Reading a nanobody interface, replacement by replacement

One arginine on the target touches four side chains of the starting nanobody, at a largely helical site rich in charged residues. The target is an Arc-like DNA binding domain-containing protein from Chloroflexota, possibly just one domain of it. Every structure and binding outcome here is a prediction, with no experimental measurement behind it.

Target sequence: MALQTVTLRLPDLIYRQIERSARRMRRSVEDELVVVVSSALPTLEDLPADIVDDLAQLAYLTDAELWQAARSALSRRDSERMQALLLKRQCEELSTAEEREAKRLAYRSDRTMLVRAQAAVLLKDRGHDISSLRPTLAAA

Starting nanobody: QVQLQESGGGLVQAGGSLRLSCAASGSISNSDHVGWYRQAPGKQREFVAISWFRVSDYAGSVKGRFTISRDNAKNTVYLQMNSLEPEDTAVYYCNVETESGDYWGQGTQVTVSA

Predicted complex (target, then binder):
Amino acid sequence: MALQTVTLRLPDLIYRQIERSARRMRRSVEDELVVVVSSALPTLEDLPADIVDDLAQLAYLTDAELWQAARSALSRRDSERMQALLLKRQCEELSTAEEREAKRLAYRSDRTMLVRAQAAVLLKDRGHDISSLRPTLAAA
Amino acid sequence: QVQLQESGGGLVQAGGSLRLSCAASGSISNSDHVGWYRQAPGKQREFVAISWFRVSDYAGSVKGRFTISRDNAKNTVYLQMNSLEPEDTAVYYCNVETESGDYWGQGTQVTVSA
Repeated sequence: MALQTVTLRLPDLIYRQIERSARRMRRSVEDELVVVVSSALPTLEDLPADIVDDLAQLAYLTDAELWQAARSALSRRDSERMQALLLKRQCEELSTAEEREAKRLAYRSDRTMLVRAQAAVLLKDRGHDISSLRPTLAAA
Repeated sequence: QVQLQESGGGLVQAGGSLRLSCAASGSISNSDHVGWYRQAPGKQREFVAISWFRVSDYAGSVKGRFTISRDNAKNTVYLQMNSLEPEDTAVYYCNVETESGDYWGQGTQVTVSA
């Protein structure tokens, strides 16, 4: 339940879009901004229990391992296969088996993103300066 | 170069359990993707389980019955297989993907009788 305060400077066009949405939804600009950001990010309450349990296991990693996790990416094999399937889908239909494979790889990509995010949280909780990590923590 | 050797396969009755082990000749780190694949006669090799940074993913047909784990101190990857079905009969292969390469074991036979 702890709240963190962030001060932002928004481009005028973006601010007006949020302001119009906030007025339509009958809430403050600040509340609407929180809603928009929250809807773009997964929350632990919305995740399947097995994912939550797996992410909890990262607490057993050493600091060095957490830095590796915070910078980790989808494996080279999975990344290349995912790209190949996505490109093929743009030009032709995937088979049922290929669609199942693409869904599994997308699921792994999502889990990799969650691993990066949770590792960064753990490093920050342990007192590390995580400012060197890429914006994927802020946008993903 | 990493060499992988599977063990723990054998004949088991339906409903039984087996634990497969995969010994690696070199160090396995949490950043390495470790996994299990299987190949039944006349079929293509199919994904079973994968793990990295203590996170795992499973094929739908084995989820809830199989558990991948590792012991990095022993350079060993495990597959605990419970509630085995005849459809699980296959040669099971250990896989480790590192930054330097993608390594496979020679496989261990698992046979599940009705």

Numbering runs sequentially along each chain, not by an antibody scheme. Each variant is made from the best design so far, the incumbent, and compared with it. Residues belong to the nanobody unless marked as the target's.

Problem: Might the variant with W52->F and V55->H, both in CDR2, be expected to bind more poorly?

Solution: Yes, far poorer binding is expected. W52 lies against target R108 and R111, and V55 against target D54, R111 and V115. The variant has no reliable pose, so either the smaller ring or the polar histidine could be responsible. The starting design stays.

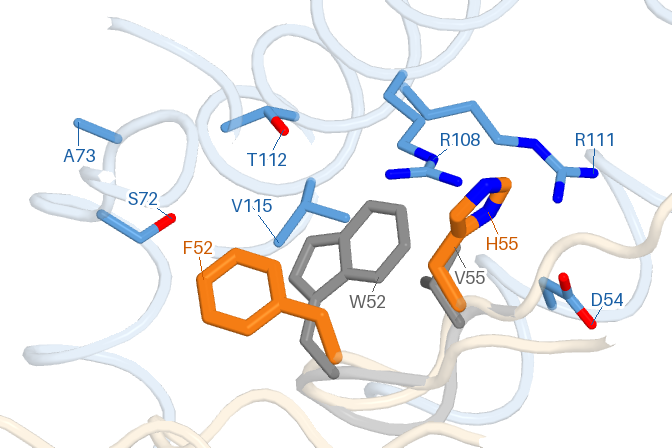
W52->F and V55->H laid onto the earlier pose near target D54, R108, R111 and V115, with old side chains gray, new ones orange and target residues blue. Only one of the repeated predictions is pictured each time, with dashes for its possible hydrogen bonds; the text counts only contacts that most of the models share.

Problem: With S31->L in CDR1 and S56->G in CDR2, does the nanobody still hold on as well?

Solution: No, it is predicted to hold on less well. L31 reaches target Q68 and S72, where serine only grazes Q68, but G56 loses the backbone hydrogen bonds to target D54 and R111. Glycine's flexibility may loosen the loop, though the two effects cannot be separated. Neither replacement is kept.

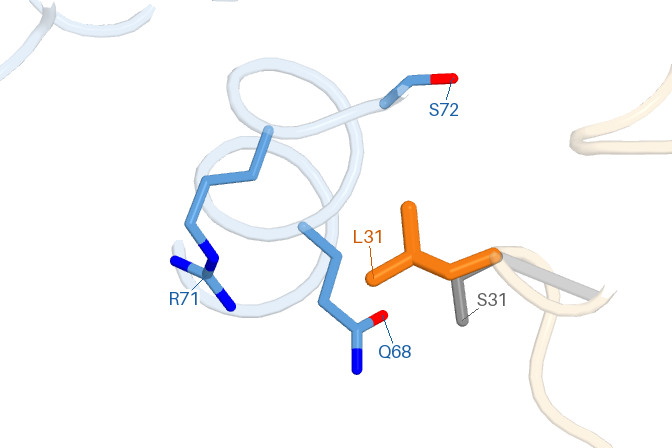
S31->L beside target Q68, R71 and S72.

Problem: Does S56->L alone make a better or a worse binder?

Solution: A much worse one, by prediction, with no dependable pose. S56 bonds to target D54 and R111 through its backbone, so the contacts do not directly explain this. A greasy side chain may suit those charged neighbours badly. Serine stays.

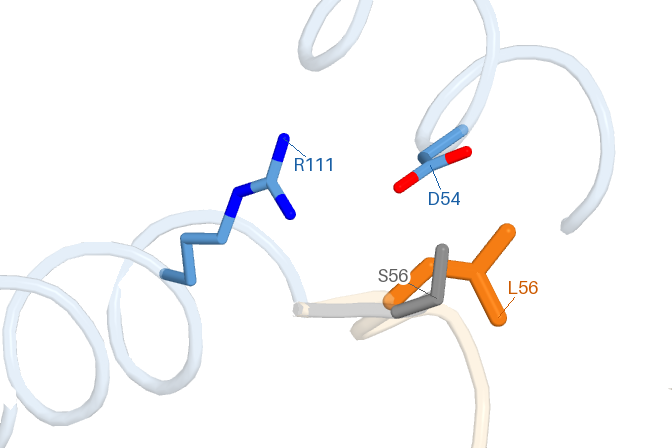
S56->L laid onto the earlier pose near target D54 and R111.

Problem: What is N30->W, in CDR1, likely to do to binding?

Solution: Likely enhance it. Asparagine hydrogen-bonds to target E65, whereas tryptophan rests against both E65 and target L61. Covering a leucine with a broad ring plausibly repays the lost bond. This variant becomes the incumbent.

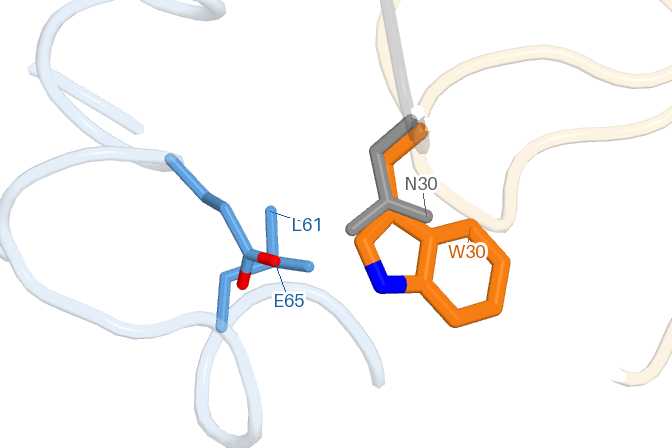
N30->W beside target L61 and E65.

Problem: What do R54->F and V55->I, in CDR2, do to affinity?

Solution: They raise the predicted affinity. F54 keeps arginine's contacts with target Q57 and L61 and adds target L58. I55 keeps target V115 and trades target D54 for R111. S56 loses its backbone bonds and framework K63 its salt bridge to target D50, but hydrophobic packing seems to outweigh this. Both replacements carry forward, sharing the credit.

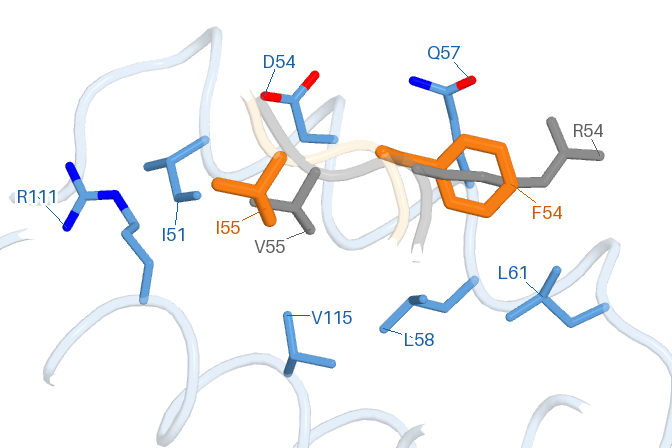
R54->F and V55->I among target Q57, L58, L61, R111 and V115.

Problem: Might the D57->L variant, altered in CDR2, be expected to bind more poorly?

Solution: Yes, far more poorly, and no convincing pose is found. D57 touches target Y107 and forms a salt bridge with target R108. Leucine is similar in size but uncharged, which suggests that the charge matters. Aspartate stays.

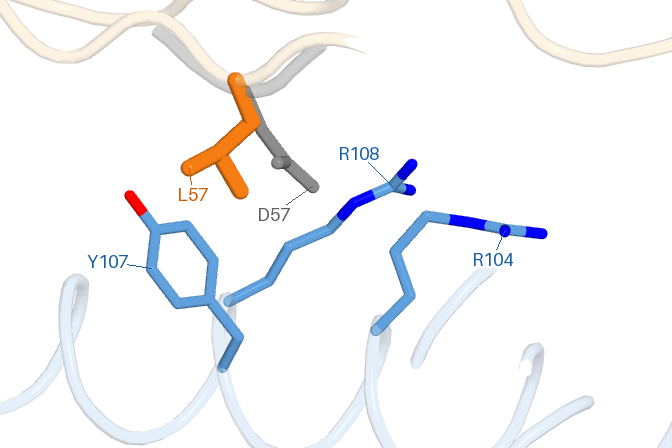
D57->L laid onto the earlier pose near target R104, Y107 and R108.

Problem: With S31->P and F53->L, does the nanobody still hold on as well?

Solution: Yes, and the modelled hold is even better. P31 settles against target Q68, which serine only brushes. In CDR2, F53 spans target L58, L61, Q68, A69, S72 and V115, while L53 keeps only A69. Meanwhile W30 gains target Q68, F54 gains target D54, and S56 regains its bond to target R111. Perhaps proline steadies CDR1, or the smaller leucine lets its neighbours settle. The pair enters the incumbent.

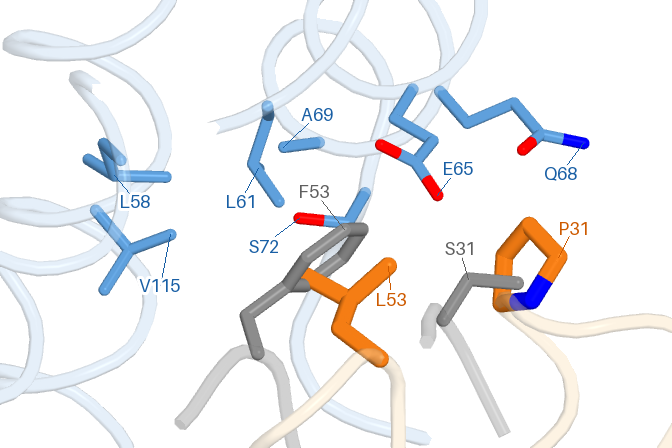
S31->P and F53->L near target L58, L61, Q68, A69 and S72.

Problem: Would you judge that D57->Y with D102->S makes a better or a worse binder?

Solution: A far worse one in the model, lacking a trustworthy pose. D57 pairs with target R108, and D102 in CDR3 with target R77. Neither new side chain can form a salt bridge, a likely cause, though the blame cannot be divided. Both aspartates stay.

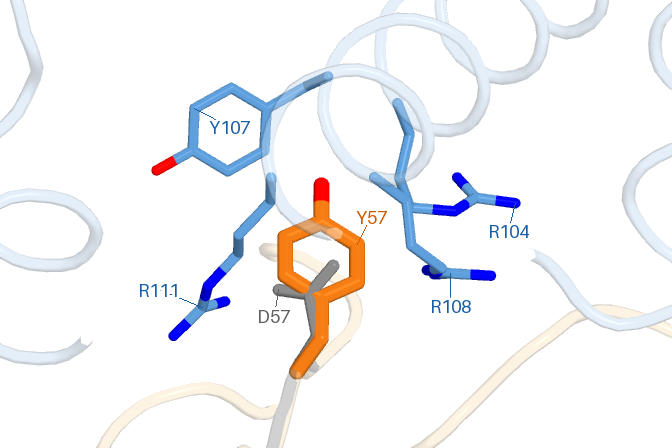
D57->Y laid onto the earlier pose near target R104, Y107, R108 and R111.

Problem: What are H33->Q in CDR1 and E99->Q in CDR3 likely to do to binding?

Solution: Likely diminish it greatly. H33 rests on target S75, and E99 scarcely reaches target R76. With no firm pose for the variant, these light contacts explain little, although losing a ring or a negative charge near arginines could matter. The incumbent stands.

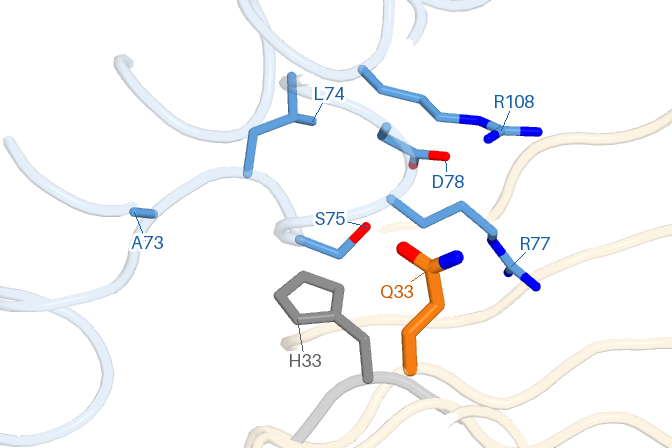
H33->Q near target S75, R77 and D78.

Problem: What do W30->F and L53->Y do to affinity?

Solution: They sharply lower the predicted affinity. F30 meets the same target residues as tryptophan: L61, E65 and Q68. Y53 keeps target A69 and adds target Q68 and S72. Elsewhere, I55 leaves target R111 and framework W104 leaves target R77, while some polar bonds appear. These mixed changes do not explain so large a drop, and both replacements are discarded.

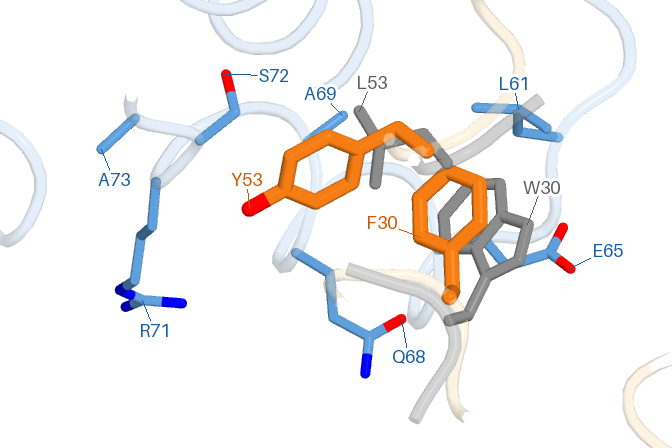
W30->F and L53->Y near target L61, E65, Q68, A69 and S72.

Problem: Might the F54->N variant be expected to bind more poorly?

Solution: Yes, much poorer binding is expected, and the pose becomes uncertain. F54 covers target D54, Q57, L58 and L61. Small, polar asparagine presumably cannot shield the two leucines as a ring does. Phenylalanine stays.

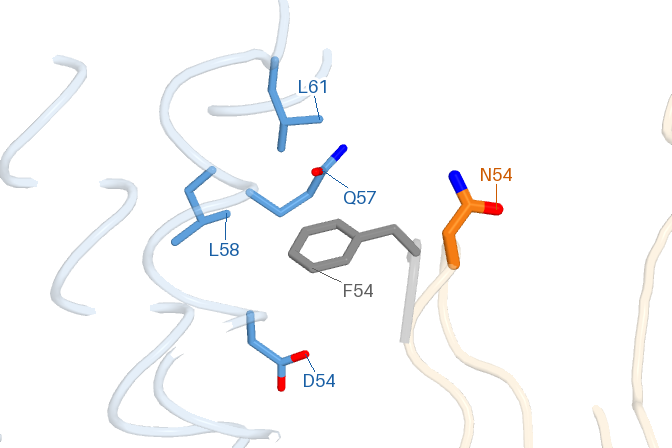
F54->N laid onto the earlier pose near target D54, Q57, L58 and L61.

Problem: With W30->Y and S100->D, does the nanobody still hold on as well?

Solution: Yes, about as well, by prediction. Y30 keeps target E65 and Q68 but lets go of target L61. Position 100, in CDR3, makes no lasting contact with either side chain. Tyrosine appears a workable substitute in this pairing, but the incumbent stays.

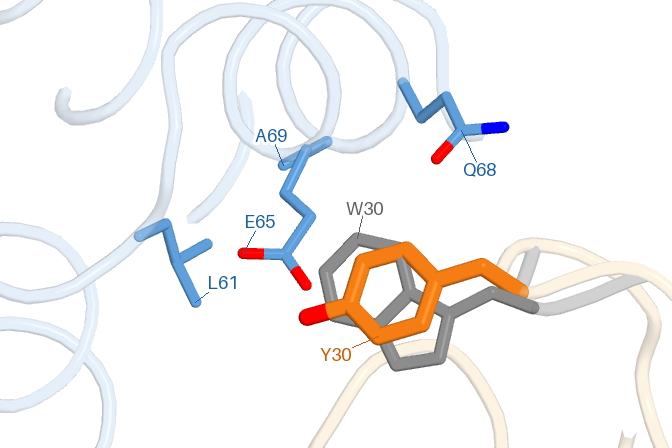
W30->Y near target L61, E65, Q68 and A69.

Problem: Do I50->Y and I55->R, both in CDR2, make a better or a worse binder?

Solution: A far worse one is predicted, without a credible pose. I50 lies against target R108, and I55 against target D54, R111 and V115. Tyrosine may crowd the interface, or arginine may repel target R111. Both isoleucines stay.

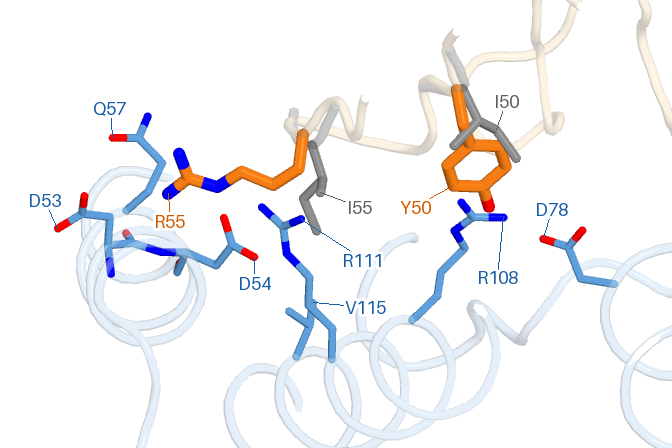
I50->Y and I55->R laid onto the earlier pose near target D54, R108, R111 and V115.

Problem: What is T98->P, in CDR3, likely to do to binding?

Solution: Likely very little. The backbone hydrogen bond from T98 to target R76 disappears, as does the contact of I50 with target R108. E97 shifts its salt bridge from target R76 to R77 and bonds to target S75, which may compensate. The incumbent is unchanged.

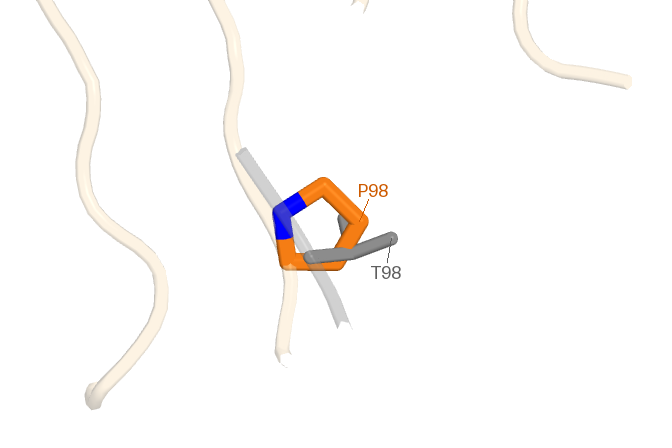
T98->P, with no target residue close enough to draw.

Problem: What does S56->T do to affinity?

Solution: Nothing meaningful; predicted affinity holds steady. Threonine, also small and polar, preserves the backbone bond to target R111. Serine is retained.

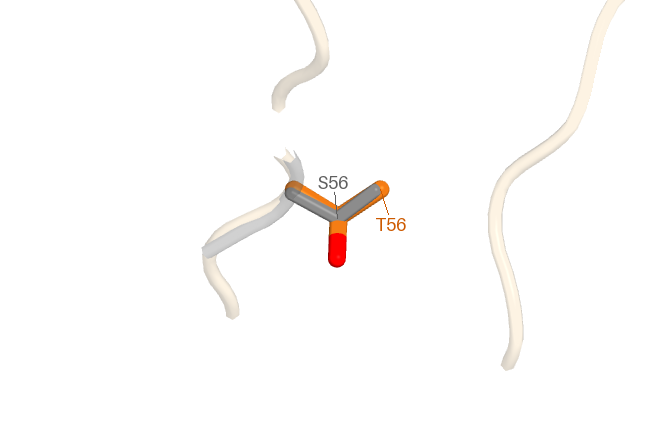
S56->T, with no target residue near enough to show.

Problem: Might the variant with D57->Y and E99->Q be expected to bind more poorly?

Solution: Yes, far poorer binding is expected, with no settled pose. Tyrosine cannot reproduce the salt bridge from D57 to target R108, while E99 has only a glancing contact with target R76. The lost bridge fits the D57->L result, but E99->Q may contribute. Neither is kept.

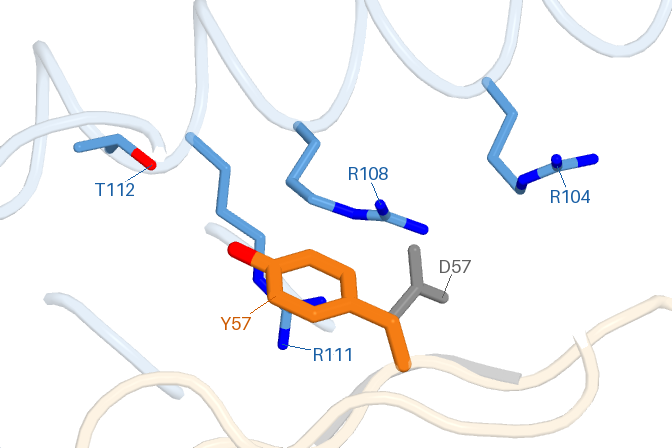
D57->Y laid onto the earlier pose near target R104, R108, R111 and T112.

Problem: With S56->Q, does the nanobody still hold on as well?

Solution: Yes, its modelled hold is about the same. The backbone bond to target R111 fades to a faint touch, so that bond seems dispensable here. The incumbent stays.

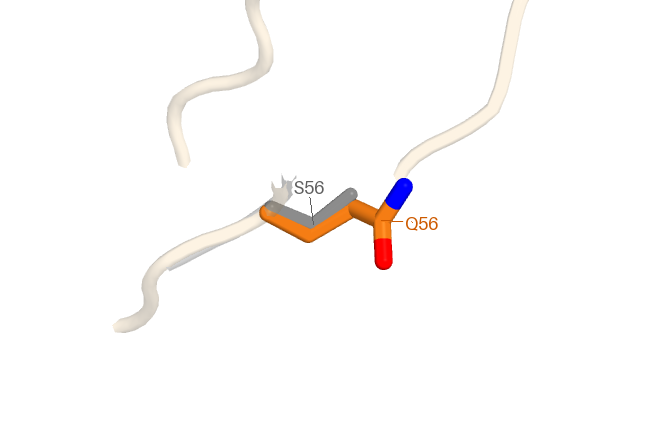
S56->Q, with no target residue within drawing range.

The best design overall carries N30->W, S31->P, F53->L, R54->F and V55->I. It has a confidently modelled interface and is predicted to bind far better than the start.

Final nanobody: QVQLQESGGGLVQAGGSLRLSCAASGSISWPDHVGWYRQAPGKQREFVAISWLFISDYAGSVKGRFTISRDNAKNTVYLQMNSLEPEDTAVYYCNVETESGDYWGQGTQVTVSA

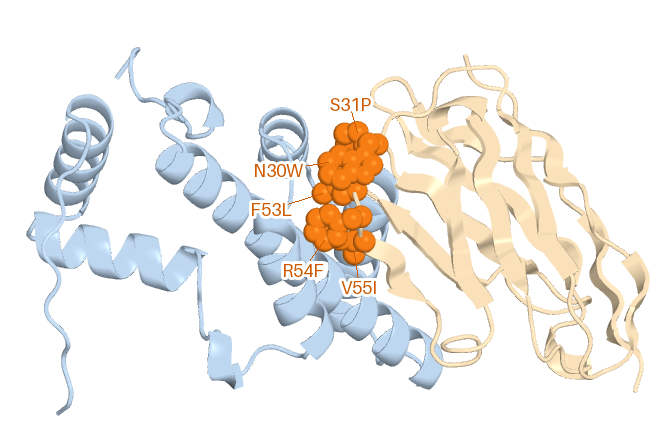
The whole final complex, with the target pale blue, the nanobody pale orange and side chains that differ from the start as orange spheres.

The predictions favor hydrophobic cover for the target's L58, L61 and V115: phenylalanine at 54, isoleucine at 55, and a large aromatic, tryptophan or perhaps tyrosine, at 30. Proline at 31 and leucine at 53, tested together, suit target Q68 and A69.

They also favor acids facing the target's arginines, most clearly D57 against target R108, with F47, I50 and W52 packed around that arginine. E97 and D102 pair with target R76 and R77, though neither is tested alone.

Position 56 accepts polar serine, threonine or glutamine, and 98 tolerates proline. The predictions argue against removing the charge at 57, or placing asparagine at 54 or leucine at 56. Histidine or arginine at 55, tyrosine at 53 and glutamine at 99 are suspect too, but only on the evidence of paired replacements.